Q: How does a binder hold a surface where strands and glycine-rich loops mix exposed backbone, aromatic rings and acidic side chains? That is the problem posed by this site on an acyltransferase from Candidatus Rokubacteria bacterium.

The target sequence: MRLRRWLHRGLVEWLKALLLIVFRTRLFSLVQQVKTHADILNLKSSLGSCGQAVSIQWPVVVAEPETVHLGQEVSLAAFVHVWGGGGVYIGNRVMIGAHTAIASRTHDYGQDIMYYTVVRKPVTIEDDVWIGSNCVILPGIHIGEGAVVGAGSVVTRDIDAKTVVAGVPARVVARRRERAVQGSEATRGD

The starting nanobody: QVQLVESGGGLVQPGGSLRLSCAASGSDFSTSIRGWYRQAPGKQRELVAHITDDGITGYADSVKGRFTISRDNAKNTVYLQMNSLKPEDTAVYYCNERRWTKPIGGLKPGTSTSSWGQGTQVTVSS

Backbone model:
Amino acid sequence: MRLRRWLHRGLVEWLKALLLIVFRTRLFSLVQQVKTHADILNLKSSLGSCGQAVSIQWPVVVAEPETVHLGQEVSLAAFVHVWGGGGVYIGNRVMIGAHTAIASRTHDYGQDIMYYTVVRKPVTIEDDVWIGSNCVILPGIHIGEGAVVGAGSVVTRDIDAKTVVAGVPARVVARRRERAVQGSEATRGD
Amino acid sequence: QVQLVESGGGLVQPGGSLRLSCAASGSDFSTSIRGWYRQAPGKQRELVAHITDDGITGYADSVKGRFTISRDNAKNTVYLQMNSLKPEDTAVYYCNERRWTKPIGGLKPGTSTSSWGQGTQVTVSS
């Protein structure tokens, strides 16, 4: 074996070992954290509106983000997918569980060539809503203040305030206890 | 600061019509949804109809085909045309505007605020 070939093989193996140490180090973890943070900031900047203290567990996907509006203290868990285009309007203190899909844009199945059709219907989610993991929110849905959507639900109809729904299609399974109505300001985003 | 003033409520016989108006005063044209909610005695307030900035409308199932929401941007006014009224439509009707301000280049986050009118009574009885 020629000496230069021996040295080259040794260098390659040493570089591999060094790269493995680097990729498994605290430094590489910090680099990945910075990249994730930048991706989140870029997403927030692309939204039509984004309130204070929005928490995003990366990754998430938002199509047509200029039509997506988030209030304050919204939480998006990982793998949430939001189709904008028809408008998605989310109030304050809304929690959305992992793998939930929200669609405001769809196709018209009543047409011969569905591929060329576009149907745009806004989705509105009022304050203090909790949507579980693996839900589907169809175009045009309104979710009233303080409602709960159980994990794995497909929401095909509007949801009244303070109701708990679950299933495919989602149906009312409980109602939340209303607090005393002395001032409605707490539910109107003051 | 946005103030909303409803008008057009009243007493009407079943099958009749009313047109509600909601004039907004204030200087802010942020992204908004304007809508009508109603609250009957002993019941929770419910959405009746809403309209986005770009004119996309949504309606509660109980009013589809009977009610029409529209907006006149020049007058900063939203209308609810209520036809084929039923006794079940009796309620206080509230105008609402929800606003989302746009972020300023990532330097200033947006906000979401909600404004309500005082309400106008609609009574449907024979």
């Amino acid at each position: 074996m020629r000496l230069r070939r021996w040295l080259h093989r040794g260098l390659v193996e040493w570089l591999k070992a060094l790269l493995l140490i680097v990729f498994r180090t605290r430094l590489f973890s910090l680099v990945q954290q910075v990249k994730t943070h930048a991706d989140i900031l870029n997403l927030k900047s692309s939204l039509g509106s984004c309130g204070q203290a929005v928490s995003i567990q990366w990754p998430v996907v938002v199509a047509e983000p200029e039509t997506v509006h988030l209030g304050q203290e919204v939480s998006l868990a990982a793998f949430v997918h939001v189709w904008g285009g028809g408008g998605v309007y989310i109030g304050n203190r809304v929690m959305i569980g992992a793998h939930t899909a929200i669609a405001s844009r769809t196709h018209d199945y009543g047409q011969d060539i569905m591929y060329y059709t576009v149907v745009r219907k806004p989705v509105t989610i009022e304050d203090d809503v909790w949507i579980g993991s693996n839900c589907v929110i169809l175009p045009g849905i309104h979710i009233g203040e303080g409602a709960v959507v159980g994990a794995g639900s497909v929401v095909t109809r509007d949801i009244d305030a303070k109701t708990v729904v679950a299933g495919v299609p989602a149906r009312v399974v409980a109602r939340r206890r209303e607090r005393a109505v002395q001032g409605s300001e707490a539910t109107r985003g003051d | 600061q946005v103030q909303l003033v409803e008008s057009g409520g009243g007493l009407v016989q079943p099958g009749g019509s009313l047109r509600l108006s909601c004039a907004a005063s204030g200087s802010d044209f942020s992204t908004s949804i304007r809508g009508w909610y109603r609250q009957a005695p002993g019941k929770q307030r419910e959405l009746v109809a809403h309209i986005t900035d770009d004119g996309i409308t949504g309606y509660a199932d109980s009013v589809k085909g009977r009610f029409t929401i529209s907006r006149d941007n020049a007058k900063n006014t939203v209308y609810l045309q209520m036809n084929s009224l039923k006794p079940e439509d009796t309620a206080v009707y509230y105008c609402n505007e929800r606003r989302w301000t746009k972020p300023i280049g990532g330097l200033k986050p947006g906000t979401s605020t909600s404004s309500w009118g005082q309400g106008t009574q609609v009574t449907v009885s024979s």

A: It has to cover nonpolar surface while finding partners for the polar groups it buries. All structures and binding effects here are predicted from computer models, not measured. Numbering runs sequentially along each chain, without an antibody scheme.

Q: What's the binding verdict on T31M+R98L+T111L? In the binder, T31 of CDR1 rests on target H69, while in CDR3, R98 forms a salt bridge with target D127 and T111 grazes target Q72.

A: Unfavorable: much weaker predicted binding. The mutant has no reliable placement on the target. Leucine cannot form the salt bridge, a plausible cause, but the three substitutions cannot be separated here.

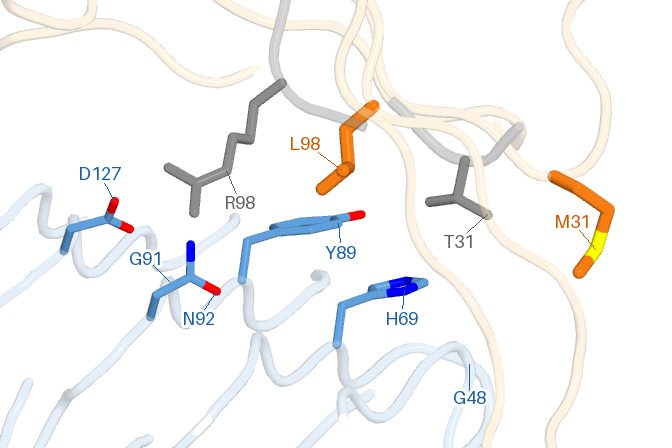
R98L and T31M near target H69, Y89 and D127, with old side chains gray, new ones orange and target residues blue. Throughout, dashed lines are the polar contacts of just the one model drawn; the description keeps to bonds found in a majority of the models.

Q: Would T31V alone, at that contact with target H69, tighten or loosen the grip?

A: Neither, the prediction says, so the starting design remains the current lead. Valine still rests on H69. It has threonine's branched shape, which suggests the hydroxyl contributes little.

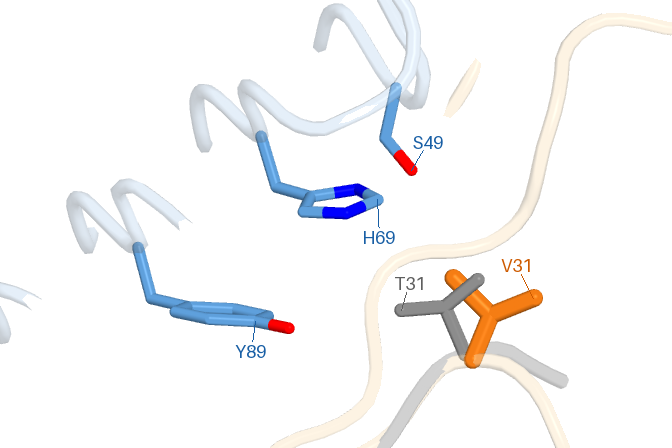
T31V beside target S49, H69 and Y89.

Q: G110, in CDR3, skims the target loop at C50, G51 and Q52. G110P: keep or toss?

A: Toss; modelled binding worsens. Proline presses against all three, and binder H50 and I56 gain contacts, though binder Y37 loses its packing against target E126. Proline restricts the backbone and lacks an amide hydrogen, which may cost more than the added contact repays.

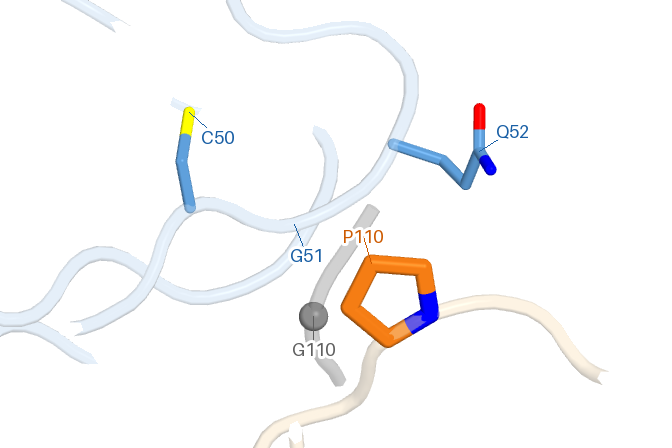
G110P against target C50, G51 and Q52.

Q: Is I33F+P103A+G110S likely to strengthen binding? I33, in CDR1, leans on target Y89, while CDR3's P103 and G110 both brush target C50.

A: No, it is predicted to weaken it greatly. No credible complex emerges. Phenylalanine might crowd Y89, or the other two might reshape CDR3; the blame cannot be assigned.

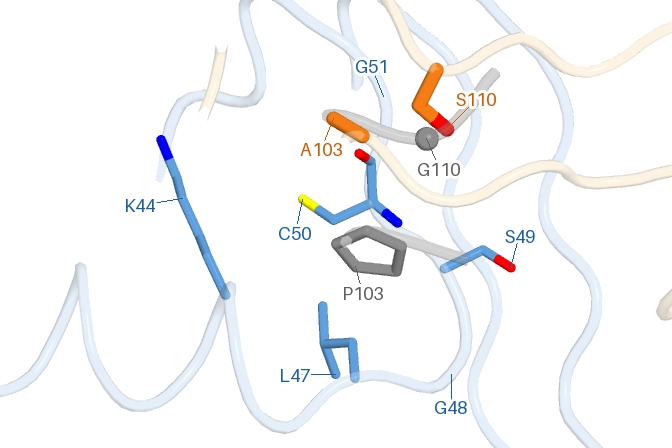
G110S and P103A near target G48, S49, C50 and G51.

Q: Is G110K, at the same light contact with target C50 to Q52, bad news for binding?

A: Yes, predicted binding suffers badly. With no dependable pose, the cause is uncertain, but a positive charge may be hard to accommodate against this uncharged stretch of loop.

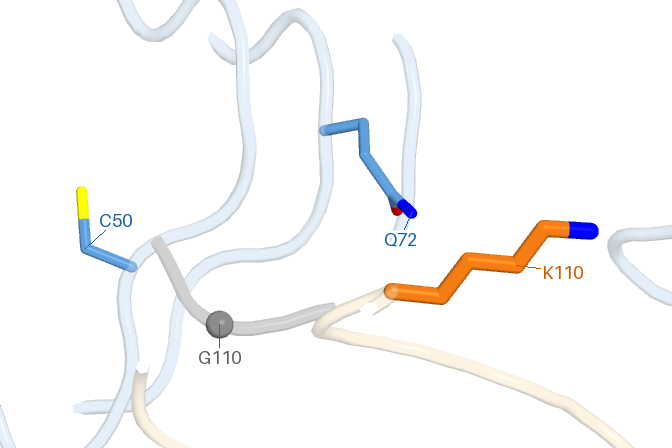
G110K laid onto the earlier pose, near target C50 and Q72.

Q: What's the verdict on G110S+T111S+S112R? These CDR3 neighbors touch the target lightly: G110 at C50 to Q52, T111 at Q72, and S112 at G71, Q72, G91 and N92.

A: Unfavorable: computed binding falls steeply. The mutant finds no trustworthy position. Arginine may be too large for the serine's spot, though G110S also appears in an earlier poor mutant, and nothing is isolated.

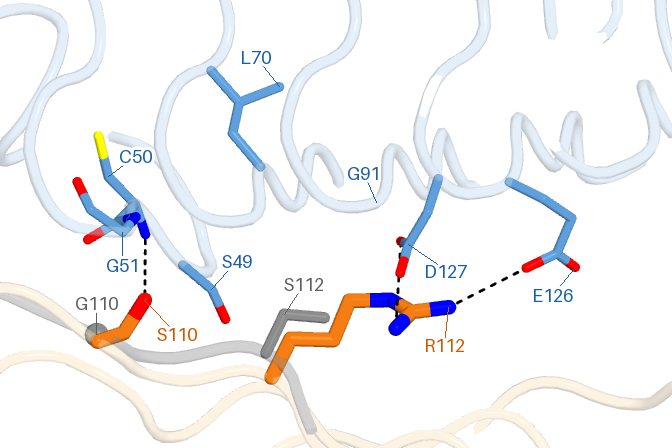
S112R and G110S near target C50, G51, G91, E126 and D127.

Q: Would R98G, at the salt bridge to target D127, tighten or loosen the grip?

A: Loosen it drastically, in the model. No convincing pose remains. Glycine removes the charge and frees the backbone, and either could matter.

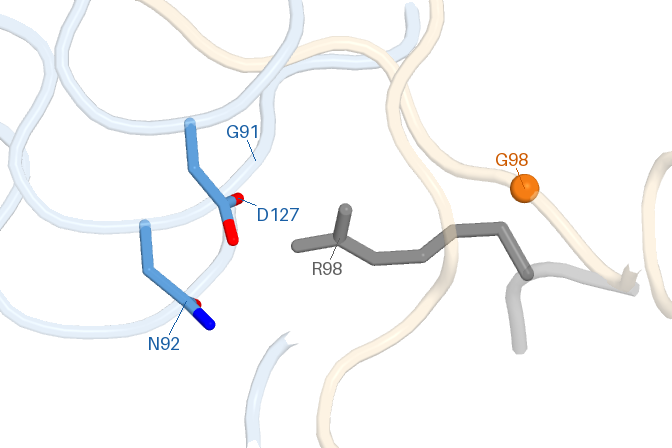
R98G laid onto the earlier pose, near target G91, N92 and D127.

Q: T31V+G58Q+K108G: keep or toss? T31 lies against target H69, while G58 in CDR2 and K108 in CDR3 have no lasting contact with the target.

A: Keep; predicted binding improves, and this becomes the current lead. Q58 hydrogen-bonds to target T124 and the backbone of G140. V31 stays on H69, G108 makes no stable contact, and binder Y37 loses its packing against target E126. The new hydrogen bonds are the likeliest explanation, since T31V alone is neutral, but K108G may contribute.

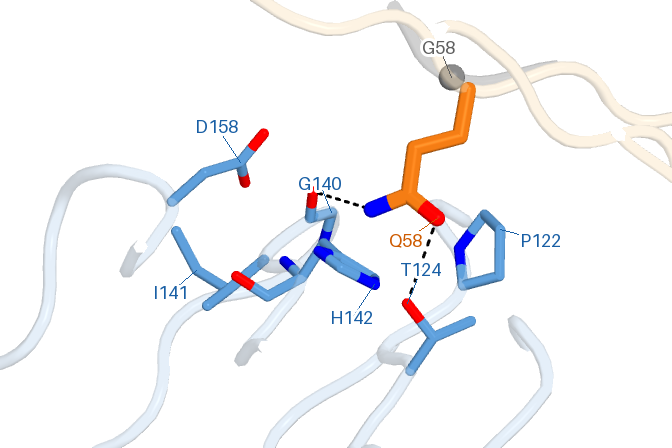
G58Q near target P122, T124, G140, I141 and H142.

Q: Is T111Q likely to strengthen binding? The threonine only grazes target Q72.

A: No, it is predicted to be neutral and is not carried forward. Glutamine reaches target G51 as well as Q72, but both contacts are faint, probably too faint to matter.

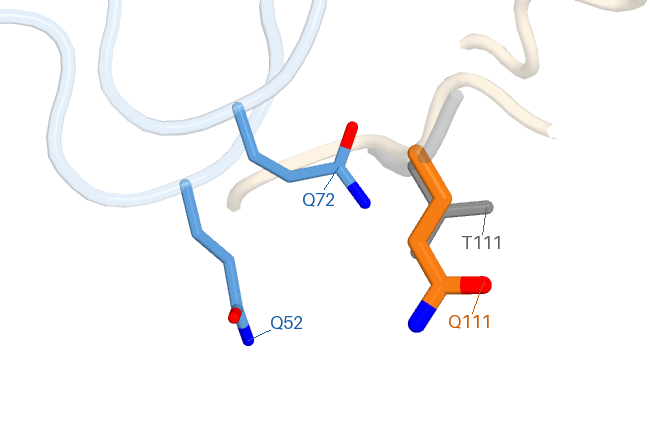
T111Q near target Q52 and Q72.

Q: K102, in CDR3, brushes target S45, L47, G48 and S49. Is K102F bad news?

A: Yes, modelled binding suffers severely. The nanobody has no clear placement. The lysine's light contacts hardly explain so large an effect; perhaps this edge, with its exposed backbone, suits a flexible hydrogen-bond donor better than a rigid ring.

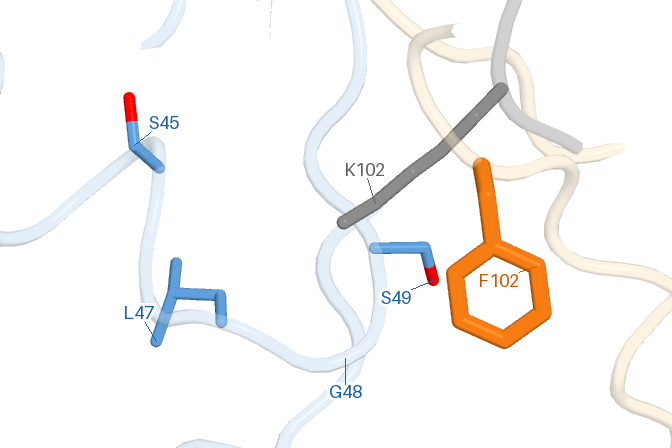
K102F near target S45, L47, G48 and S49.

Q: What's the verdict on I56T+W100H+T111Y? I56, in CDR2, sits on target P122, and T111 skims target Q72. W100, in CDR3, nestles among target S49, H69, L70, Y89 and I90 and hydrogen-bonds to the I90 backbone.

A: Unfavorable: far weaker predicted binding. No reliable complex forms in the model. Shrinking the tryptophan is the natural suspect given its broad contact, but the other substitutions could share responsibility.

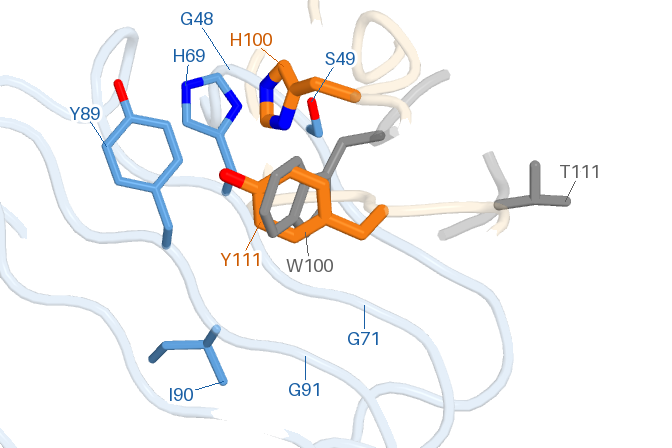
W100H and T111Y laid onto the earlier pose, near target S49, H69, G71, Y89 and I90.

Q: Would I33L, where isoleucine meets target Y89, tighten or loosen the grip?

A: Tighten it, by prediction, making this the current lead. Leucine touches both Y89 and T124 on the target's strands. Binder Q58 adds packing against T124 and a hydrogen bond to the target I141 backbone, and binder Y37 settles back against target E126. Moving the branch point outward probably lets the same volume fit better.

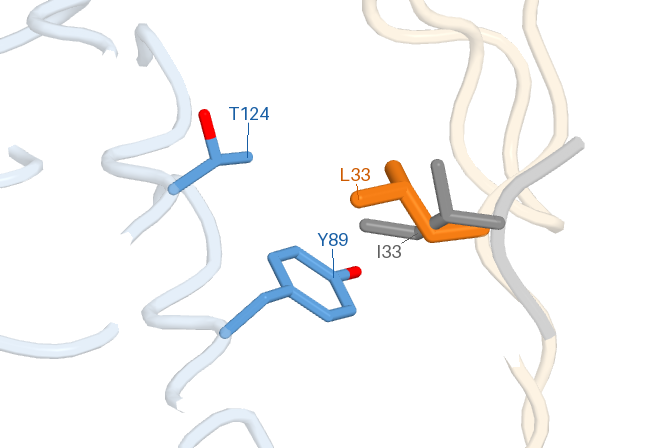
I33L beside target Y89 and T124.

Q: I56D+Q58N+P109G: keep or toss? I56 rests on target P122, and CDR3's P109 on target G51 and Q52. Q58 lies against target T124 and hydrogen-bonds to it and to the backbone of P122, G140 and I141.

A: Toss; computed binding worsens. D56 still touches P122, and G109 makes a backbone hydrogen bond to Q52. N58 contacts P122 and G140 but keeps only the G140 hydrogen bond. Asparagine may be too short, though a charge beside P122 or a floppier CDR3 could also hurt.

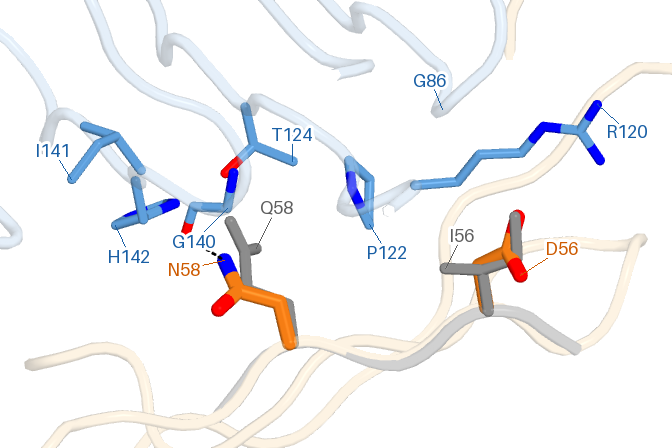
Q58N and I56D near target R120, P122, T124, G140 and I141.

Q: Is R98L by itself likely to strengthen binding? The arginine still pairs with target D127.

A: No, it is expected to weaken it sharply. The pose becomes unreliable. Since neither glycine nor the bulkier leucine can stand in, the positive charge is probably what this acidic spot needs.

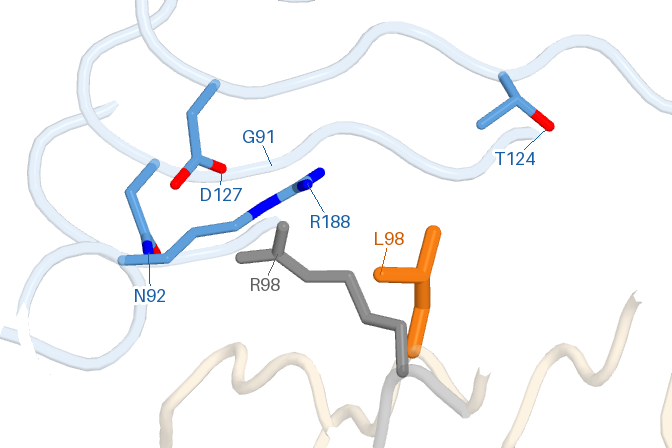
R98L near target G91, N92 and D127.

Q: Is W100L bad news? In the current lead, the tryptophan contacts target S49, H69 and Y89 and hydrogen-bonds to the I90 backbone.

A: Yes, predicted binding suffers heavily. No believable pose is found. Hydrophobicity alone seems insufficient: leucine lacks both the broad ring and its NH donor. Histidine, in the earlier combined mutant, has a donor but a much smaller ring.

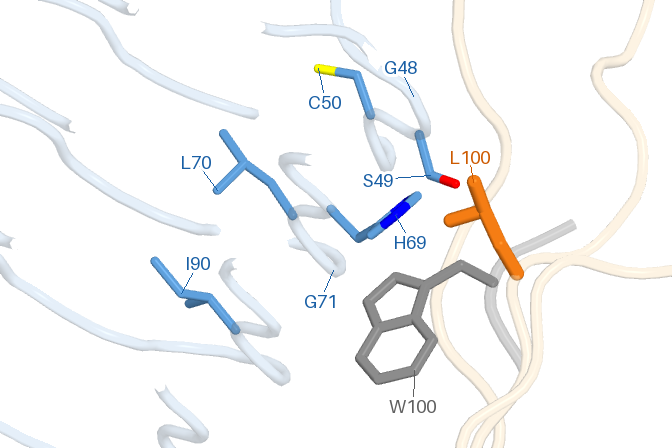
W100L laid onto the earlier pose, near target S49, H69, L70 and I90.

Q: What's the verdict on G110Y? The glycine now shares a backbone-to-backbone hydrogen bond with target C50.

A: Indifferent: no real predicted change, so glycine stays. Tyrosine retains that bond, lies against target S49 and C50, and hydrogen-bonds to the G48 backbone. Binder R98 gains contact with target G91 and a salt bridge to E126, while binder Y37 loses its packing there. A large side chain can evidently fit, at least in this lead, so size alone seems unlikely to explain the proline and lysine results.

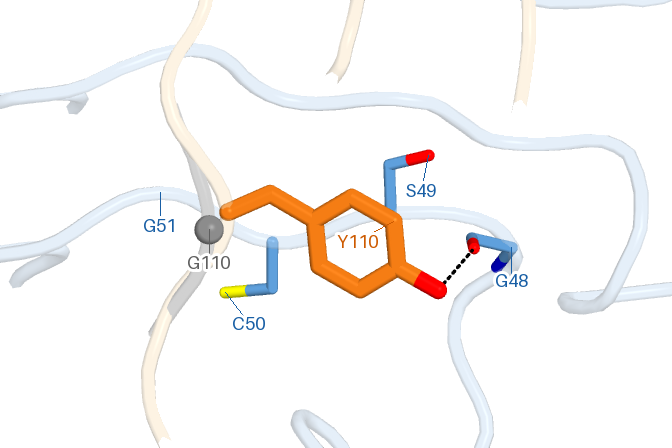
G110Y beside target G48, S49, C50 and G51.

Q: Would Q58M tighten or loosen the grip? Glutamine hydrogen-bonds to target T124 and the backbone at P122, G140 and I141.

A: Loosen it, according to the model. Methionine touches P122 and T124 but makes none of those bonds. Its reach is similar, so the amide is probably what counts.

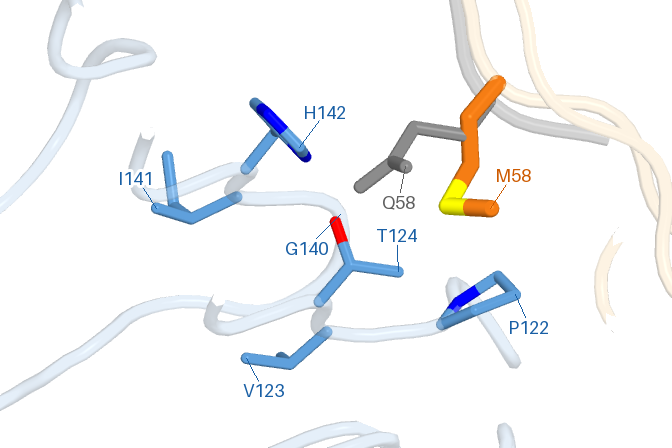
Q58M near target P122, T124, G140 and I141.

Q: I56L, at the contact with target P122: keep or toss?

A: Keep; predicted binding improves, giving a new current lead. Leucine holds P122 and also reaches target G86. Binder Q58 gains contact with target H142, though binder Y37 loses its packing against target E126. Leucine's forked tip probably covers these loops better.

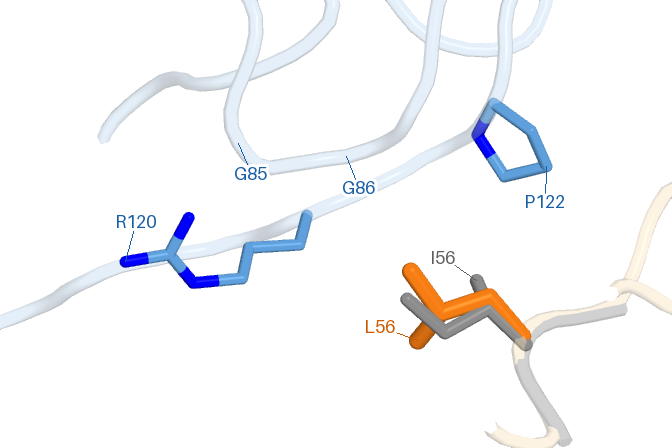
I56L near target G85, G86, R120 and P122.

Q: Which design comes out best overall?

A: That one, carrying T31V+I33L+I56L+G58Q+K108G. It is predicted to bind far better than the start, with a confidently modelled interface.

Its sequence: QVQLVESGGGLVQPGGSLRLSCAASGSDFSVSLRGWYRQAPGKQRELVAHITDDGLTQYADSVKGRFTISRDNAKNTVYLQMNSLKPEDTAVYYCNERRWTKPIGGLGPGTSTSSWGQGTQVTVSS

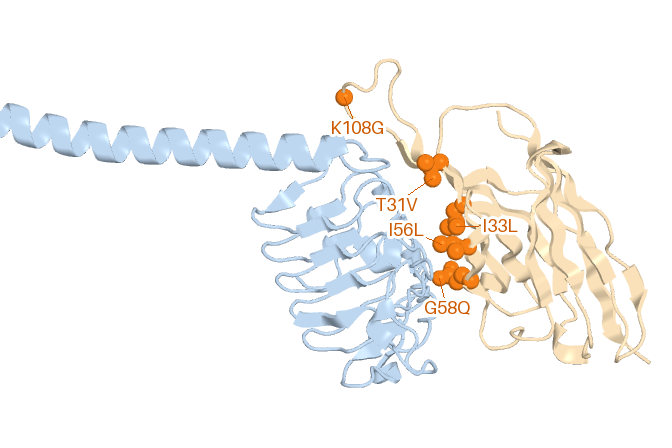
The final complex, with the target pale blue, the binder pale orange and side chains that differ from the start as orange spheres.

Q: What does this target want from a binder?

A: The predictions favor three anchors on the binder. R98 supplies positive charge to target E126 and D127. W100 spreads a large ring across target H69 and Y89 while donating a hydrogen bond to the I90 backbone. Q58 extends an amide to target T124 and the backbone at P122, G140 and I141.

Around them, leucine is favored over isoleucine at binder position 33, against target Y89 and T124, and at 56, against target G86 and P122. In the final model, binder K102 hydrogen-bonds to the target L47 backbone, and G110 and S112 use their own backbones to bond with the target's loops. Positions 31 and 111 tolerate valine and glutamine, respectively, without predicted gain.

The predictions argue against removing the charge at 98, shrinking 100, losing the amide at 58, or placing phenylalanine at 102 or proline or lysine at 110. Extra contact alone does not ensure better predicted binding; shape and hydrogen-bonding partners appear to matter more.